The target was the copper-binding plastocyanin-like protein of Haloferax mediterranei.

Target sequence: MLTRRQALVRGVTASLFSSIAGCTATSRTPKQRTVRMTDDLRFEPETLRVSTDTTVVWENPTSASHTVTAIMERIPENATYFASGDFDSEREARNHSNKGLIRPDETYTHRFRESGTYDYVCLPHEQSRMAGTIVVDAGETK

Starting nanobody, numbered sequentially: QVQLQESGGGLVQAGGSLRLSCAASGSISNAIFVGWYRQAPGKQREFVAISDDGGAAYAGSVKGRFTISRDNAKNTVYLQMNSLEPEDTAVYYCNVYLGGQFYWGQGTQVTVSA

Predicted starting complex, target first:
């Protein structure tokens, strides 16, 4: 014969505070950030700062095809190489770059686990200086 | 090494057409990308068109008016330019992506008079 408020009302201030936090409960997705490719052949933002374990999504809303191709000498030594087309090396990405194309309205994603600086280019538009940088900072759990 | 030579530029009135050619000194059948860029007086070189085996893409200012193509048997890249406007006046450069790097032509002048 306990009322609905028996337990919650007795701890009411903490429960109401928790309910307020619960009412604002937006499902926390894993950290995700977006880089957009642009009609003027840029990555926007050109430099993106994220924490470790952030997933970056590259979106191509343009009418051109692009790539995201990491420069091997310009990523941390212990990092996993990344390129659209899921190549294991810069050499393979460059030699088969048609298989790495992110076509209009497509995306490419990569999860950054290691802190450091990661430079990358768009191969078809490299000569137009279409390049970007991801800066991965150590997470808050240090 | 491949060398590229553009031709077909010249003076044309607004609304006219030109076809640019880019002849390669060797085979381009393995070129992953072929493309055209242009540089107007006092401006930086800008993207015009690119083609791969999946299709072609164009700068917004030329889309619907320009068409890139290539003929691998002739080792030649083309740019068909229709409905030309004075703002299309520039030096046009072709390039190809072959063996992991880009090769550039010397450029051909296109002048569109009002």
């Amino acid at each position: 014969m306990l009322t609905r408020r028996q337990a919650l009302v007795r701890g009411v201030t903490a429960s109401l505070f928790s309910s307020i936090a619960g009412c604002t409960a937006t499902s926390r997705t894993p950290k995700q950030r977006t880089v957009r490719m642009t009609d003027d052949l840029r990555f926007e933002p050109e430099t993106l700062r994220v924490s470790t374990d952030t997933t970056v999504v590259w979106e191509n809303p343009t009418s051109a095809s692009h790539t995201v191709t990491a420069i091997m000498e310009r990523i941390p030594e212990n990092a996993t190489y990344f390129a659209s087309g899921d190549f294991d090396s810069e050499r393979e990405a460059r030699n088969h770059s048609n298989k790495g194309l992110i076509r209009p309205d497509e995306t490419y994603t990569h999860r950054f686990r290691e802190s450091g600086t990661y430079d990358y280019v768009c191969l078809p538009h490299e000569q137009s200086r279409m390049a970007g940088t991801i800066v991965v900072d150590a997470g808050e759990t240090k | 090494q491949v060398q590229l030579q553009e031709s077909g530029g010249g003076l044309v009135q607004a609304g006219g057409s030109l076809r640019l050619s880019c002849a390669a000194s060797g085979s381009i059948s393995n070129a992953i990308f072929v493309g055209w860029y242009r540089q107007a007086p006092g401006k930086q070189r800008e993207f015009v068109a690119i083609s791969d085996d999946g299709g072609a893409a164009y700068a917004g200012s030329v889309k619907g008016r320009f068409t890139i193509s290539r003929d691998n048997a002739k080792n030649t890249v083309y740019l068909q330019m229709n409905s030309l406007e004075p703002e299309d006046t520039a030096v046009y450069y072709c390039n190809v992506y072959l063996g992991g790097q880009f090769y550039w032509g010397q450029g051909t002048q296109v002048t569109v008079s009002a």

Every structure and binding effect described here was a computational prediction, not a measurement.

Step 1 combined A57T in CDR2 with F102D in CDR3. The binder's A57 had rested against target A64, and F102 against target L123, P124 and Q127. With both substitutions in the sequence, predicted affinity was lower. The variant could not be placed reliably, but a carboxylate may have suited that largely nonpolar patch poorly.

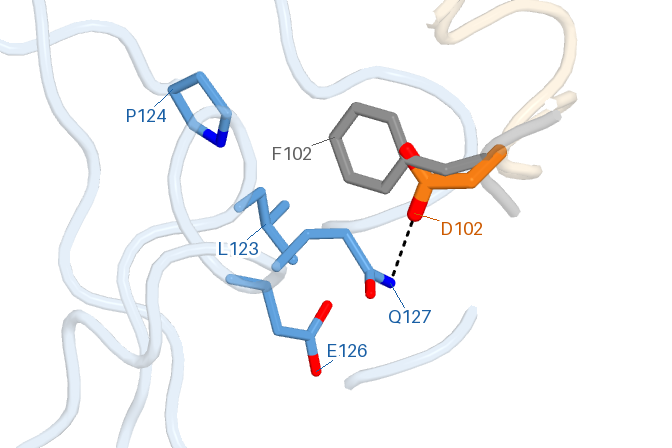
F102D beside target L123, P124 and Q127, with the old side chain gray, the new one orange and target residues blue. Each close-up shows one of several predicted models, with close polar atoms joined by dashes; the text goes by what most predictions agree on, which may be fewer bonds.

Step 2 returned to the starting design for I32T in CDR1 and G54R. I32 had leaned on the target's helical S97 and N98, while G54 had grazed target R103. In the prediction, the pair hurt binding badly. No dependable structure emerged, though placing one arginine near another may have been costly.

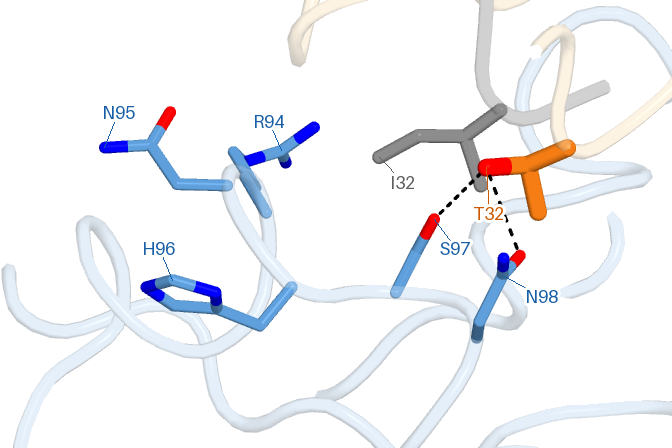
I32T near target S97 and N98.

Step 3 paired G54A, at the edge of target R103, with F102H, over target L123, P124 and Q127. By prediction, this variant may well have bound far more tightly, and it became the running best. The binder shifted: A54 met target P104, and H102 hydrogen-bonded to the backbone of L123 and P124 while still touching P124 and Q127. Binder F33 gained target A64 and S65, while D52 lost its salt bridge to target R103. A ring that could also hydrogen-bond plausibly suited this loop, but neither substitution was tested alone.

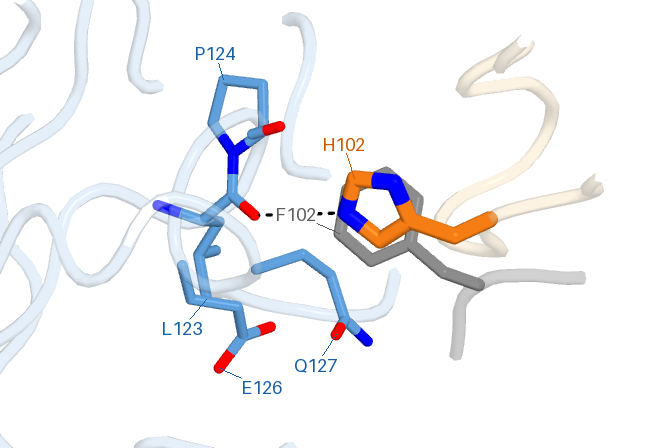
F102H with target L123, P124, E126 and Q127.

Step 4 introduced I32Y and D53S. In the running best, I32 lay against target N98 and L101, and D53 formed a salt bridge with target R103. The modelled complex was likely looser. Y32 hydrogen-bonded to the backbone of target N95, but S53 only brushed R103, and in the shifted pose binder F33 left target A64, S65 and H125. The new bond apparently did not repay these losses.

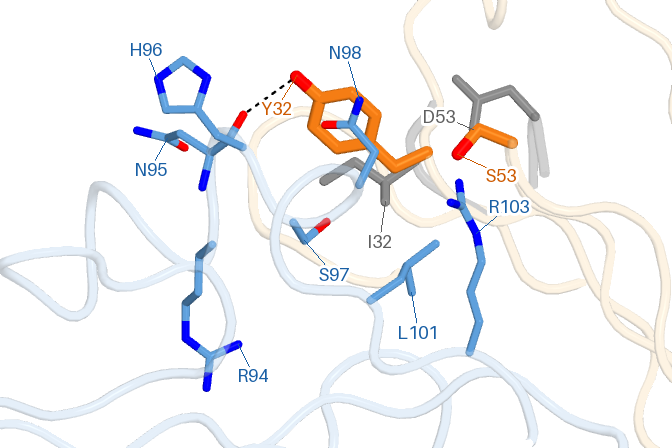
I32Y and D53S near target N95, N98, L101 and R103, with the old binder laid onto the new pose.

Step 5 made D52E and G55A in CDR2. D52 had hydrogen-bonded to both the side chain and backbone of target S65, and G55 had skimmed target S63. Judged against the running best, the pair conferred greatly diminished predicted binding. E52 reached target R103 and kept one bond to S65 but lost the backbone bond, while A55 found no lasting partner. Aspartate's shorter reach may have mattered more than an added salt bridge.

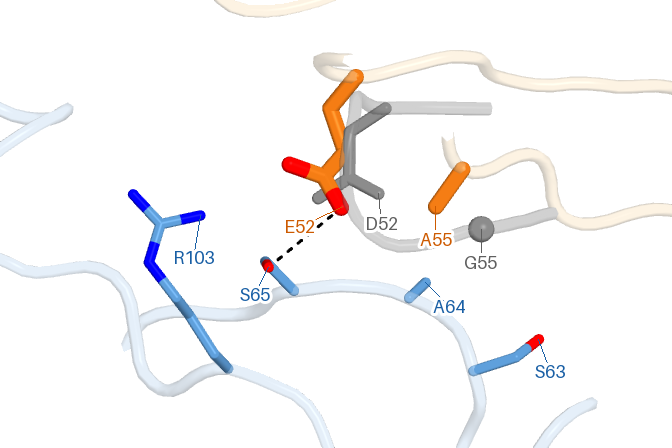
D52E and G55A with target S63, S65 and R103.

Step 6 tried I50Y and A54Y in CDR2, where I50 had touched target L41 and H125, and A54 target P104. Once both were present, computed affinity was much lower. Y50 traded L41 for target A64 and P124, and Y54 lay along target R103. Binder F33 lost A64, S65 and H125, suggesting that the added bulk displaced it.

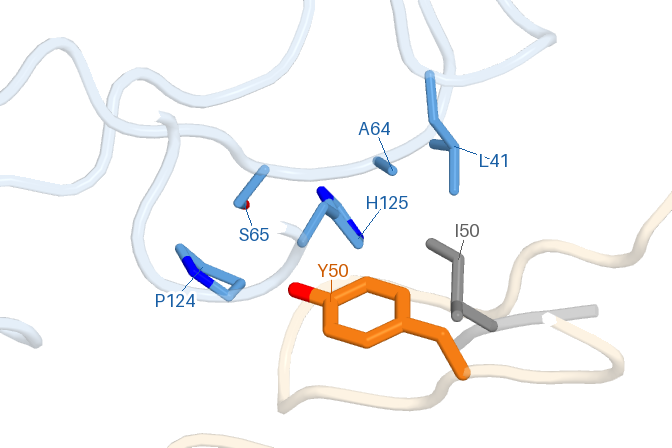
I50Y among target L41, A64, P124 and H125.

Step 7 combined I32Q with A56S in CDR2. I32 had contacted target N98 and L101, whereas A56 had scarcely reached target S63. The pair was predicted to hurt binding. Q32 hydrogen-bonded to the backbone of target R94 and N95 but gave up L101, and S56 stayed peripheral. As in step 4, new bonds to this helix came with a shifted pose that took binder F33 off target A64, S65 and H125, a possible cause.

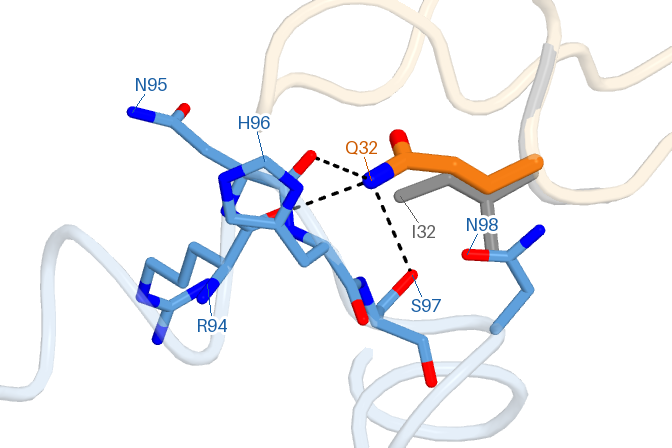
I32Q near target R94, N95 and N98, with the old binder laid onto the new pose.

Step 8 joined D52E, at the residue bonded to target S65, with G100Y in CDR3, where glycine had lightly touched target R94 and S97. This variant was expected to bind far less tightly than the running best. Its placement was too uncertain for contacts to explain the result.

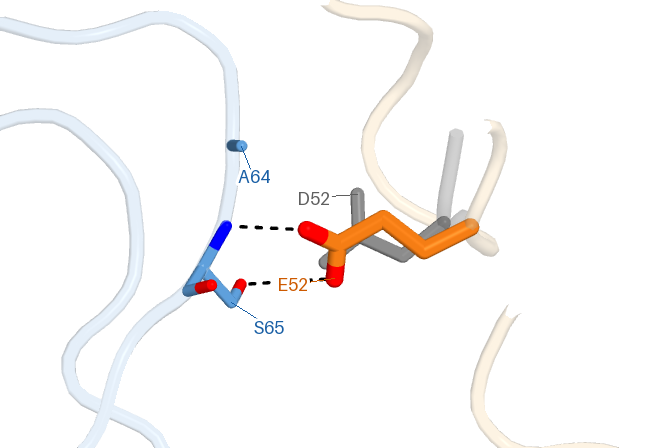
D52E beside target A64 and S65.

Step 9 made F33L in CDR1 and D53L. F33 had spanned target A64, S65, P124 and H125, and D53 had paired with target R103. The predicted complex was likely much looser. L33 retained only P124 and H125, and L53 made no consistent contact. Leucine seemed too small to bridge the two target loops at position 33, and it had no charge to offer at 53.

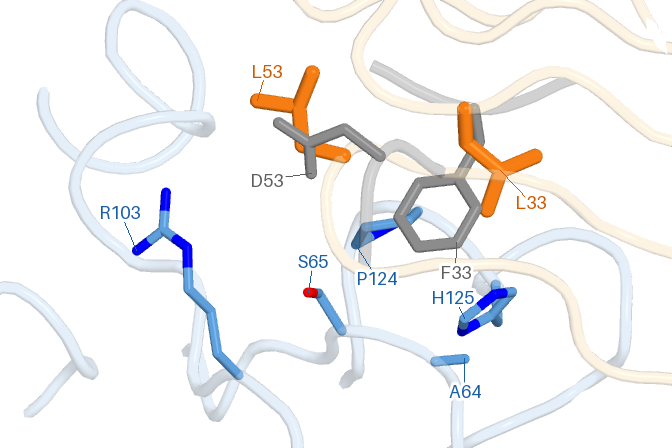
F33L and D53L with target A64, S65, R103, P124 and H125.

Step 10 paired D52E with G55T, again changing the binder residues that held target S65 and skimmed target S63. Against the running best, they conferred far weaker computed binding. E52 again exchanged the S65 backbone bond for a salt bridge to target R103, and T55 remained marginal. Binder I50 also lost target L41, so the larger side chains may have unsettled CDR2.

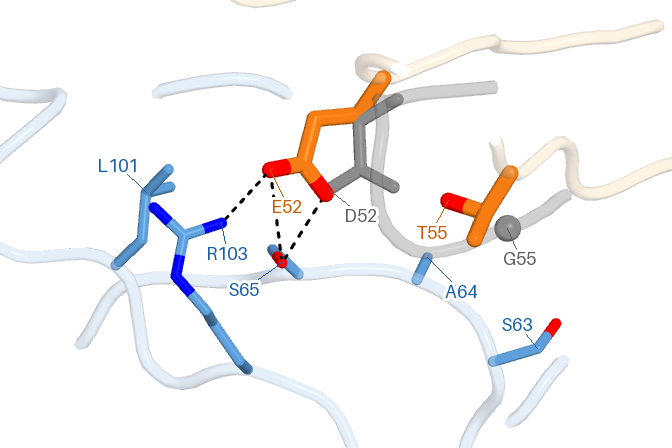
D52E and G55T near target S63, S65 and R103.

Step 11 introduced D52V and, in CDR3, Y97L. D52 had anchored target S65, while binder Y97 had hydrogen-bonded to target S97 and covered target L123 and P124. With these in place, predicted affinity was much lower. V52 touched S65, P124 and H125 without hydrogen bonding, and L97 kept only L123. Nonpolar contact was probably a poor replacement for the bonds to the two serines.

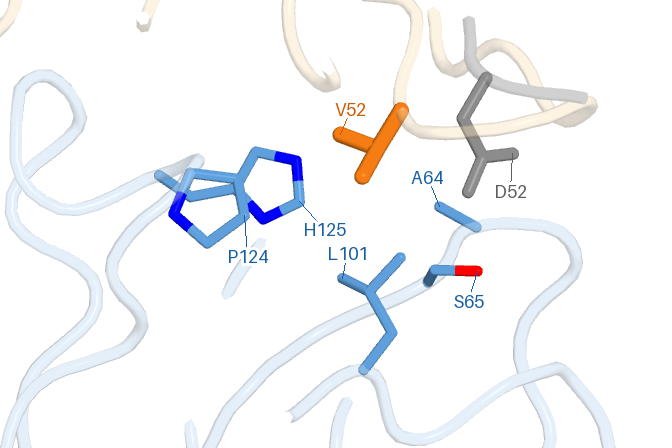
D52V among target S65, P124 and H125.

Step 12 put I32Y and F33Y into CDR1. I32 had met target N98 and L101, and F33 target A64, S65, P124 and H125. When evaluated, the pair hurt predicted binding severely. No trustworthy arrangement was found, leaving the cause unresolved.

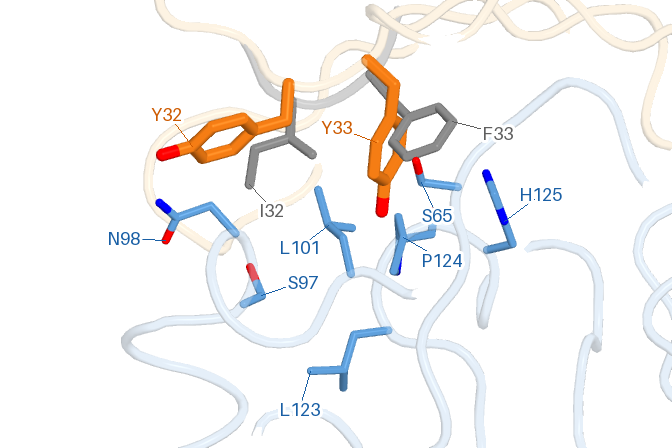
F33Y and I32Y near target S65, N98, L101, P124 and H125, with the variant laid onto the earlier design's pose.

Step 13 tested A54I and G55R, where A54 had touched target P104 and G55 had bordered target S63. By prediction, the variant may well have bound far less tightly. It could not be positioned with confidence, but the result fitted the other large side chains tried at 54 and every replacement of G55, suggesting little room in this turn.

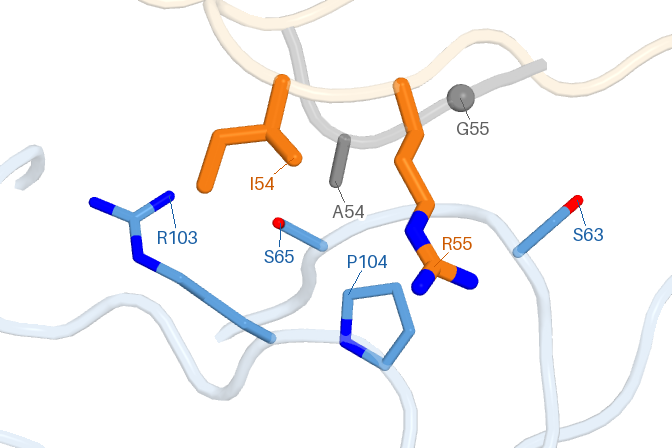
A54I and G55R near target S63, R103 and P104.

Step 14 made A57I and Y58H at the end of CDR2. A57 had only grazed target D39 and A64, and Y58 target D39 and D40. The modelled complex was likely far tighter, and this variant became the running best. I57 nestled against target D39, L41, T62 and A64, while H58 stayed marginal. Binder D52 gained A64, and binder K63 lost a salt bridge to D39. Isoleucine plausibly filled space that alanine had left open, although the histidine's share was not isolated.

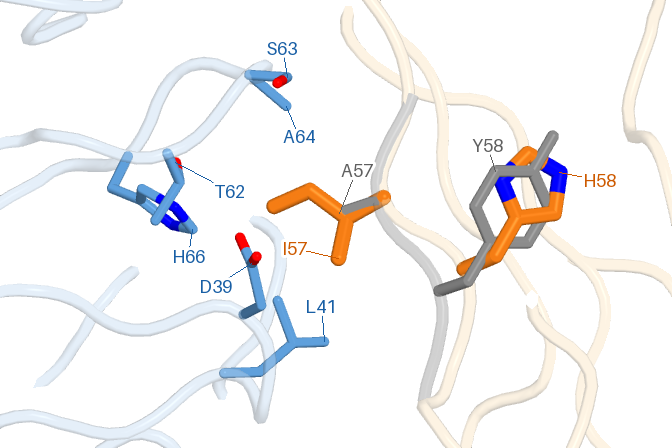
A57I and Y58H with target D39, L41, T62 and A64.

Step 15 combined D53S with I57S. D53 had paired with target R103, and I57 had contacted target D39, L41, T62 and A64. Judged against the new running best, the pair conferred sharply diminished predicted binding. S53 lost the salt bridge, S57 kept only A64, and binder I50 left L41. Losing both the charge and the nonpolar bulk probably explained the decline.

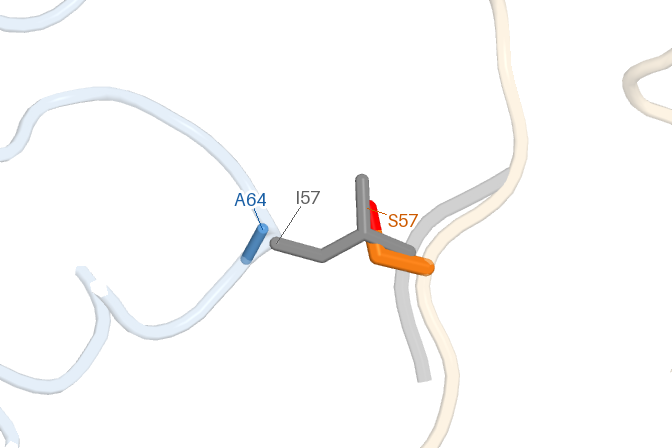
I57S beside target A64, with the old binder laid onto the new pose.

The best design overall came from step 14 and carried G54A, A57I, Y58H and F102H. Its interface was modelled with confidence, and it was predicted to bind far better than the starting nanobody.

Final sequence: QVQLQESGGGLVQAGGSLRLSCAASGSISNAIFVGWYRQAPGKQREFVAISDDAGAIHAGSVKGRFTISRDNAKNTVYLQMNSLEPEDTAVYYCNVYLGGQHYWGQGTQVTVSA

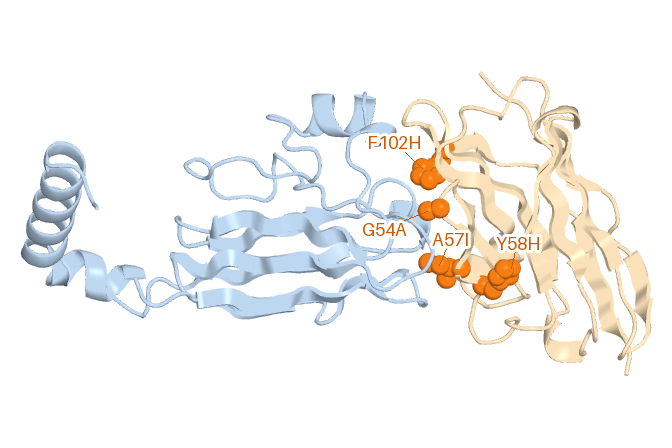
The whole final complex, with the target pale blue, the binder pale orange and side chains differing from the start as orange spheres.

Because substitutions always came in pairs, preferences at single positions remained inferences. The predictions favored a binder that bridged the target's S63–S65 and L123–H125 loops, with phenylalanine at 33 touching both. They favored isoleucines at 50 and 57 around target L41, and at 32 against target N98 and L101. The preferred polar anchors were binder D52 on target S65, D53 on target R103, Y97 on target S97, and H102 on the backbone of target L123. The binder's 54–55 turn fared best when small, with alanine against target P104 and glycine bonding backbone to backbone with target S63. Framework residues F47, Y37 and W104, never varied, met target L41, S128 and Q127 respectively.

The predictions argued against bulk at 50, 54 or 55, a longer or nonpolar side chain at 52, loss of the charge at 53, and aspartate at 102. New hydrogen bonds or salt bridges were not favored when they came with F33 leaving target A64 and S65.